The target is an invasion associated locus B family protein from Aestuariivirga sp.

Target sequence: MKKHGLSLALALGLALATPAAPPAAAADAVTPAESFGDWHVRCREIVKGEKACALHQRLVSEKTGKHVMALALAGNREGTAYRLTAIMPLGLDVPAGITGRIGDGPEFSYQLQTCIMRGCIASIELSPEALRALMAAGSVTTRFSLRGVDQPITVSASLKGLPDGFKALRAQ

Starting binder sequence: SEEKVYVTFTLDVKGEPWYFNLPMTRKQKRKFIKMYKEAKEDGLSNEEILEHINTFGYIHQGFPLLIWELEDQ

Every structure and outcome here is a computer prediction, and none has been measured in a lab.

## Mutant 1

Is changing the binder's F to D at position 63, L to I at 65, W to F at 68 and D to A at 72 predicted to weaken or strengthen binding? F63, in a loop, rests against the target's G75, N76, A81, Y82, R83 and E125, and L65 grazes Q113 and I121. In helix 3, W68 lies against target R44 and D72 forms a salt bridge with R42.

Prediction: It weakens binding greatly. The model cannot place the mutant reliably. Trading a broadly contacting ring for a small charged group may be costly, but no edit is tested alone.

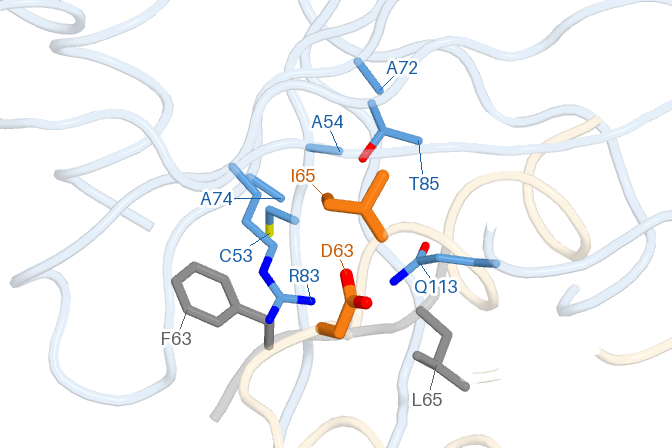
F63D and L65I, overlaid on the earlier pose near target A74, R83 and Q113, with old side chains gray, new ones orange and target residues blue. Dashes in these pictures mark polar contacts in a single prediction; a bond that most other predictions lack is treated as absent in the text.

## Mutant 2

How does changing Y to F at position 19, E to R at 69, L to V at 70 and E to Y at 71 alter recognition? Binder Y19 pairs backbones with target C115. E69 bridges to target R42, hydrogen-bonds to H56 and touches I87, while E71 bridges to R44. L70 sits against target I116, G119, C120 and I121, its backbone bonding to R118.

Prediction: Recognition worsens. No dependable complex emerges. An arginine near target R42 could be repelled, and valine may be too short to replace L70.

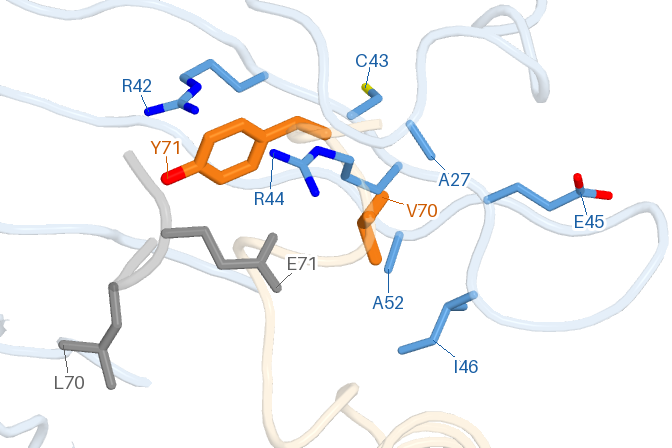
L70V and E71Y, overlaid on the earlier pose, with target R42, R44 and I46.

## Mutant 3

With P to M at position 64, is the target predicted to be bound more firmly than by the running best? This binder loop proline touches target A52.

Prediction: No, far less firmly. The binding position becomes uncertain. Proline restricts the backbone, so it may hold the loop in a shape that flexible methionine cannot maintain.

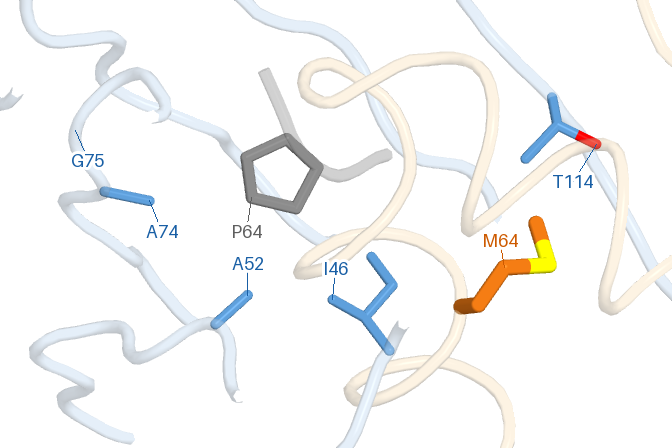
P64M, overlaid on the earlier pose near target I46, A52 and A74.

## Mutant 4

What affinity change is expected from L to Y at position 22, F to Y at 63, E to D at 69 and L to K at 70? Binder L22, in strand 2, brushes target Q113, and F63 covers the patch around Y82. E69 engages target R42 and H56, and L70 lies between I116 and I121.

Prediction: A large decrease. There is no trustworthy structure to inspect. Lysine plausibly suits the nonpolar surroundings of position 70 poorly, though the other edits may contribute.

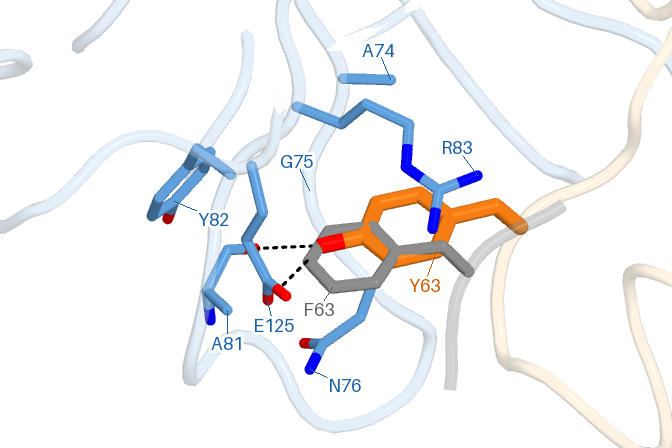
F63Y among target G75, N76, Y82 and R83.

## Mutant 5

Is changing Y to Q at position 58, L to I at 65, L to F at 66 and E to Y at 71 predicted to weaken or strengthen binding? Binder Y58, in helix 2, touches target I46, A52 and R77 and hydrogen-bonds to E50. L65 skims target Q113 and I121, L66 meets A54 and T85, and E71 pairs with R44.

Prediction: It weakens binding sharply. The model settles on no clear arrangement. Losing tyrosine's broad face or crowding position 66 could each be responsible.

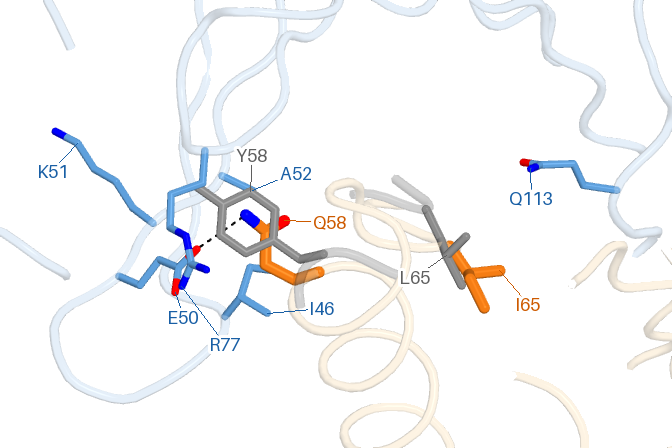
Y58Q and L65I with target I46, E50, R77 and Q113.

## Mutant 6

How does changing W to Y at position 18, T to R at 55, E to I at 69 and E to V at 71 alter recognition? Binder W18 rests on target I116, and T55 on I46 and V47. E69 and E71 form salt bridges with target R42 and R44 respectively, and E69 also contacts H56 and I87.

Prediction: Recognition improves greatly, and this mutant becomes the running best, carrying all four edits forward. Y18 keeps target I116 and adds a hydrogen bond to R118, while R55 retains only I46. I69 lies against target H56, and V71 lightly touches I116 and R118. Binder W68 gains target R42 and C43, and the L65 backbone bonds to Q113.

Both glutamate bridges vanish, as does the one from binder D72 to target R42. Nonpolar side chains may let helix 3 seat better, but no single edit can take the credit.

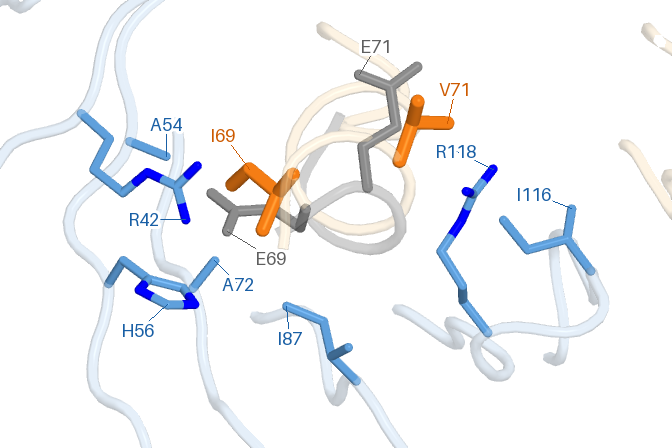
E69I and E71V with target R42, H56, I116 and R118.

## Mutant 7

With P to M at position 64, is the target now predicted to be bound more firmly than by the running best? The binder's proline still touches target A52.

Prediction: No, much less firmly. Again the model finds no convincing placement. The same result in both backgrounds suggests that the loop depends on proline's rigidity or compactness.

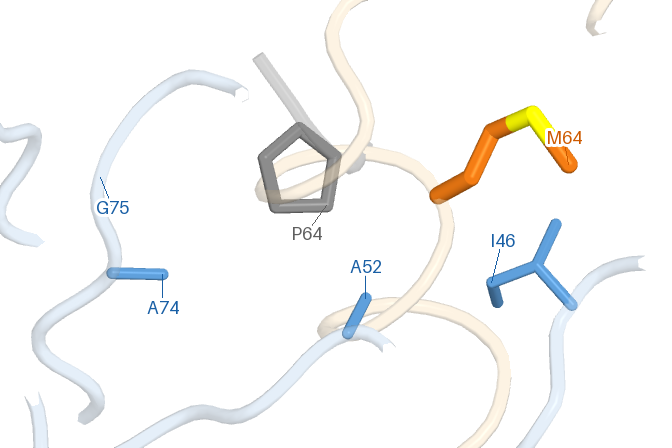
P64M beside target I46, A52, A74 and G75.

## Mutant 8

What affinity change is expected from L to I at position 70? Binder L70 nestles against target I116, R118, G119, C120 and I121.

Prediction: A decrease. I70 picks up target I87 but loses G119 and C120. Binder E51 and D72 gain contacts with target R44, while the L65 backbone bond to Q113 disappears. Isoleucine is as large as leucine but branches closer to the backbone, so shape probably makes the difference.

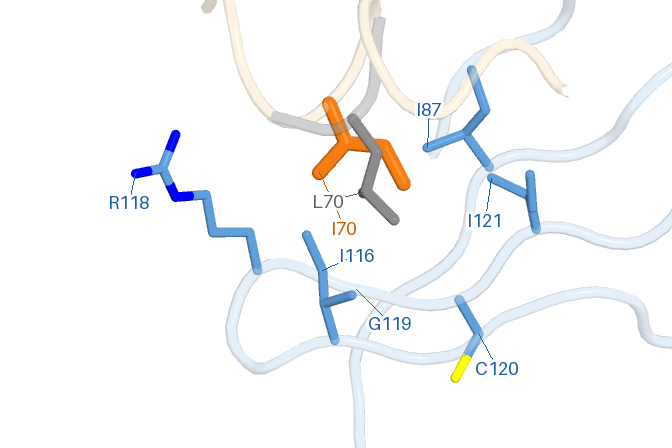
L70I among target I87, I116, G119, C120 and I121.

## Mutant 9

Is changing P to I at position 17, L to M at 22, Y to D at 58 and F to Q at 63 predicted to weaken or strengthen binding? Binder P17 touches target M117, and L22 touches Q113. Y58 contacts target E50, A52 and R77, while F63 spans the surface around G75 and Y82.

Prediction: It weakens binding markedly. The resulting complex is too uncertain to read. Removing both aromatic rings probably sacrifices packing, and aspartate at 58 may repel target E50.

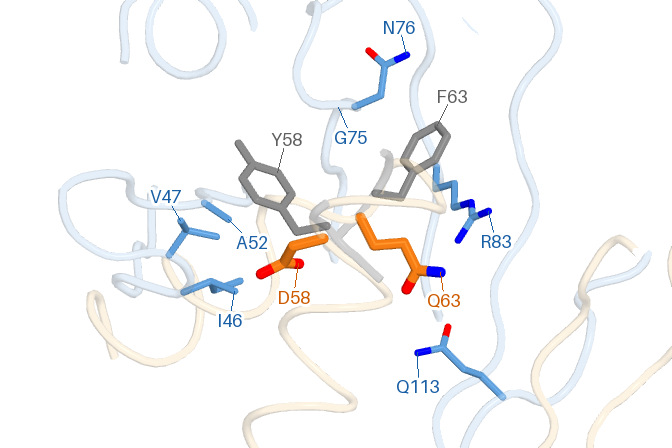
F63Q and Y58D, overlaid on the earlier pose near target I46, A52, G75 and R83.

## Mutant 10

How does changing Y to T at position 18, N to R at 21, L to T at 70 and V to I at 71 alter recognition? Binder Y18 contacts target I116 and R118. N21 hydrogen-bonds to the backbones of target L112 and Q113. L70 fills the site by target G119 and C120, and V71 grazes I116 and R118.

Prediction: Recognition worsens greatly. T18 loses the bond to target R118, R21 loses L112, and T70 gives up G119, C120 and I121 while gaining I87. Binder E16 also loses its bonds to target M117 and R118. These losses likely outweigh the gains, which include a backbone bond from I71 to target R118.

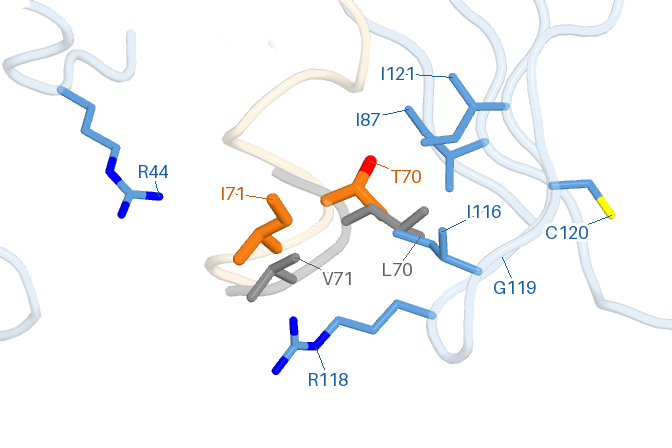
L70T and V71I with target I87, I116, R118 and I121.

## Mutant 11

With L to F at position 66, is the target predicted to be bound more firmly than by the running best? This binder loop leucine fits against target A54, A74 and T85.

Prediction: No, far less firmly. F66 keeps target A74 and T85 but loses A54. Despite new contacts elsewhere, binder F63 lets go of target E125 and L65 loses its bond to Q113. The ring is probably too bulky and shifts the loop.

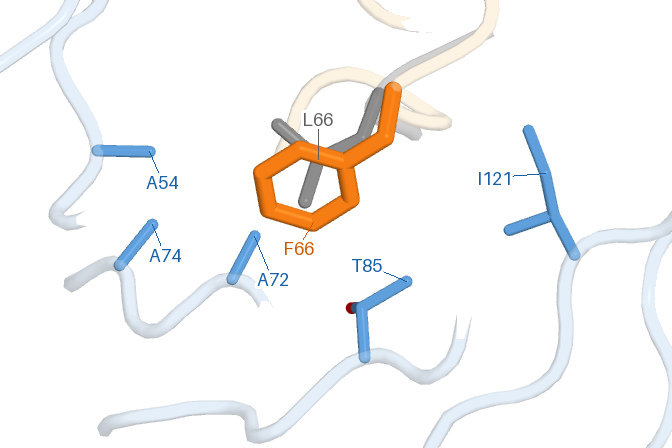
L66F against target A54, A74 and T85.

## Mutant 12

What affinity change is expected from E to T at position 16, N to Q at 21, L to W at 66 and I to T at 69? Binder E16 contacts target I116, M117 and R118, and N21 bonds to L112 and Q113. L66 occupies the site by target A54, and I69 leans on H56.

Prediction: A large decrease. The model cannot dock this mutant with confidence. Tryptophan at 66 fits the crowding explanation, although the other edits also alter interface residues.

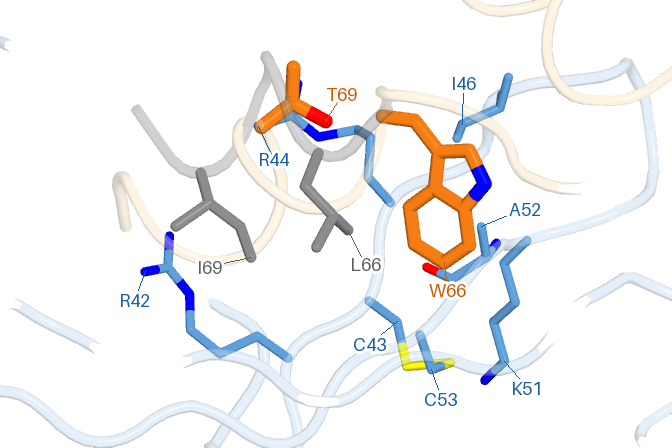
L66W and I69T, overlaid on the earlier pose, with target R42, R44, I46 and A52.

## Mutant 13

Is D to E at position 72 predicted to weaken or strengthen binding? In the running best, binder D72 forms a salt bridge with target R44.

Prediction: It strengthens binding, and the edit is carried into a new running best. E72 bridges to both target R42 and R44, and the binder's V71 backbone gains a bond to R118. The extra methylene probably brings the same charge within reach of both arginines.

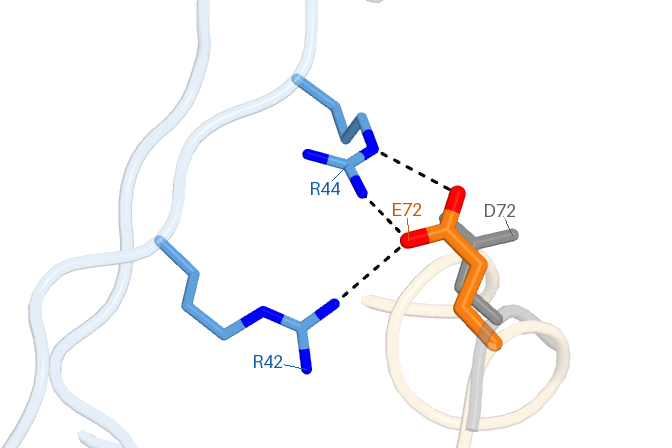
D72E with target R42 and R44.

## Mutant 14

How does L to I at position 70 alter recognition with E72 in place? Binder L70 contacts target I116, G119, C120 and I121.

Prediction: Recognition worsens considerably. I70 again loses target G119 and C120, while picking up I87 and R118. Binder L65 loses its bond to target Q113, L66 leaves A54, and E72 releases R42. A poor fit at 70 seems to unsettle its neighbours.

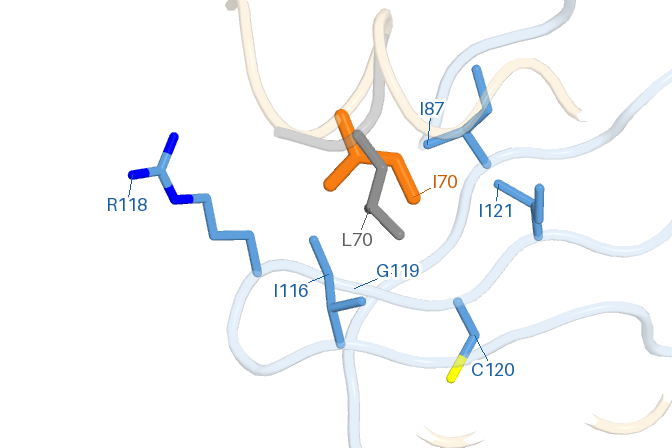
L70I, with the old binder overlaid on the new pose, among target I87, G119, C120 and I121.

## Mutant 15

With Y to R at position 58, I to M at 59, L to W at 70 and E to K at 72, is the target predicted to be bound more firmly than by the running best? Binder Y58 lies across target I46, V47, E50, A52 and R77, and I59 touches V47. L70 sits by target G119 and C120, and E72 bridges R42 and R44.

Prediction: No, much less firmly. No reliable binding arrangement appears. Lysine would face positive charges and tryptophan may overfill the leucine site, but their effects cannot be separated.

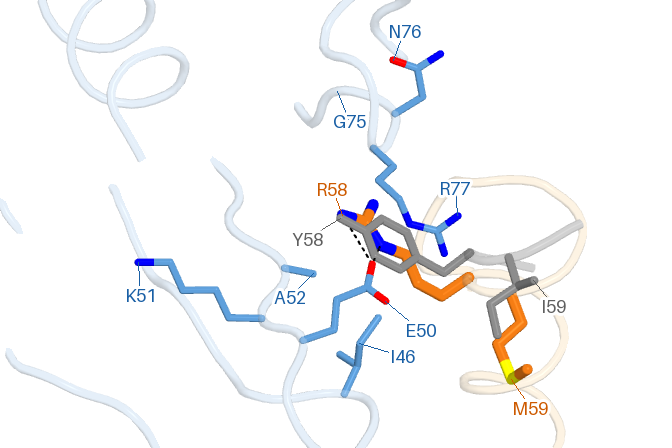
Y58R and I59M near target I46, E50, A52 and R77.

## What the target wants

The best design overall is mutant 13, predicted to bind far better than the start. It carries W to Y at position 18, T to R at 55, E to I at 69, E to V at 71 and D to E at 72.

Final binder sequence: SEEKVYVTFTLDVKGEPYYFNLPMTRKQKRKFIKMYKEAKEDGLSNEEILEHINRFGYIHQGFPLLIWILVEQ

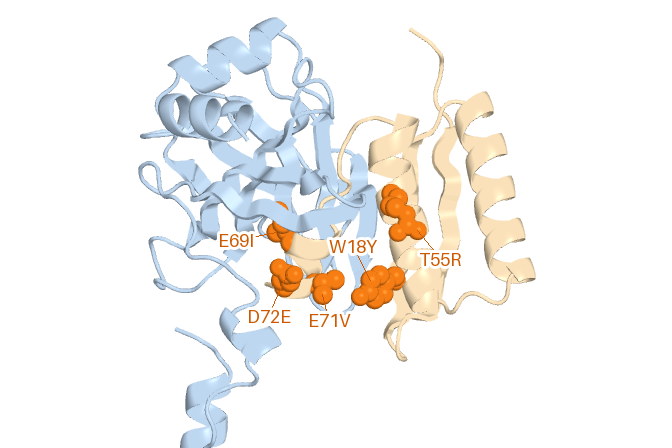
The final complex, with the target pale blue, the binder pale orange and side chains that differ from the start as orange spheres.

The predictions favor a binder strand that pairs through positions 19 and 21 with the backbone of target Q113 and C115. Beside it, they favor aromatic rings at binder 58, near target E50 and R77, and at 63, near Y82. Those rings are only ever changed alongside other residues, so their importance is inferred.

Single edits give firmer evidence. The predictions favor proline at binder 64 against target A52, leucine at 66 over A54, A74 and T85, and leucine at 70 against G119 and C120. At 72 they favor glutamate, long enough to reach target R42 and R44. Y18, R55, I69 and V71 are favored only as a group.

They argue against methionine at 64, bulky rings at 66 and side chains that branch next to the backbone at 70. Positive charge facing target R42 and R44 is probably also best avoided.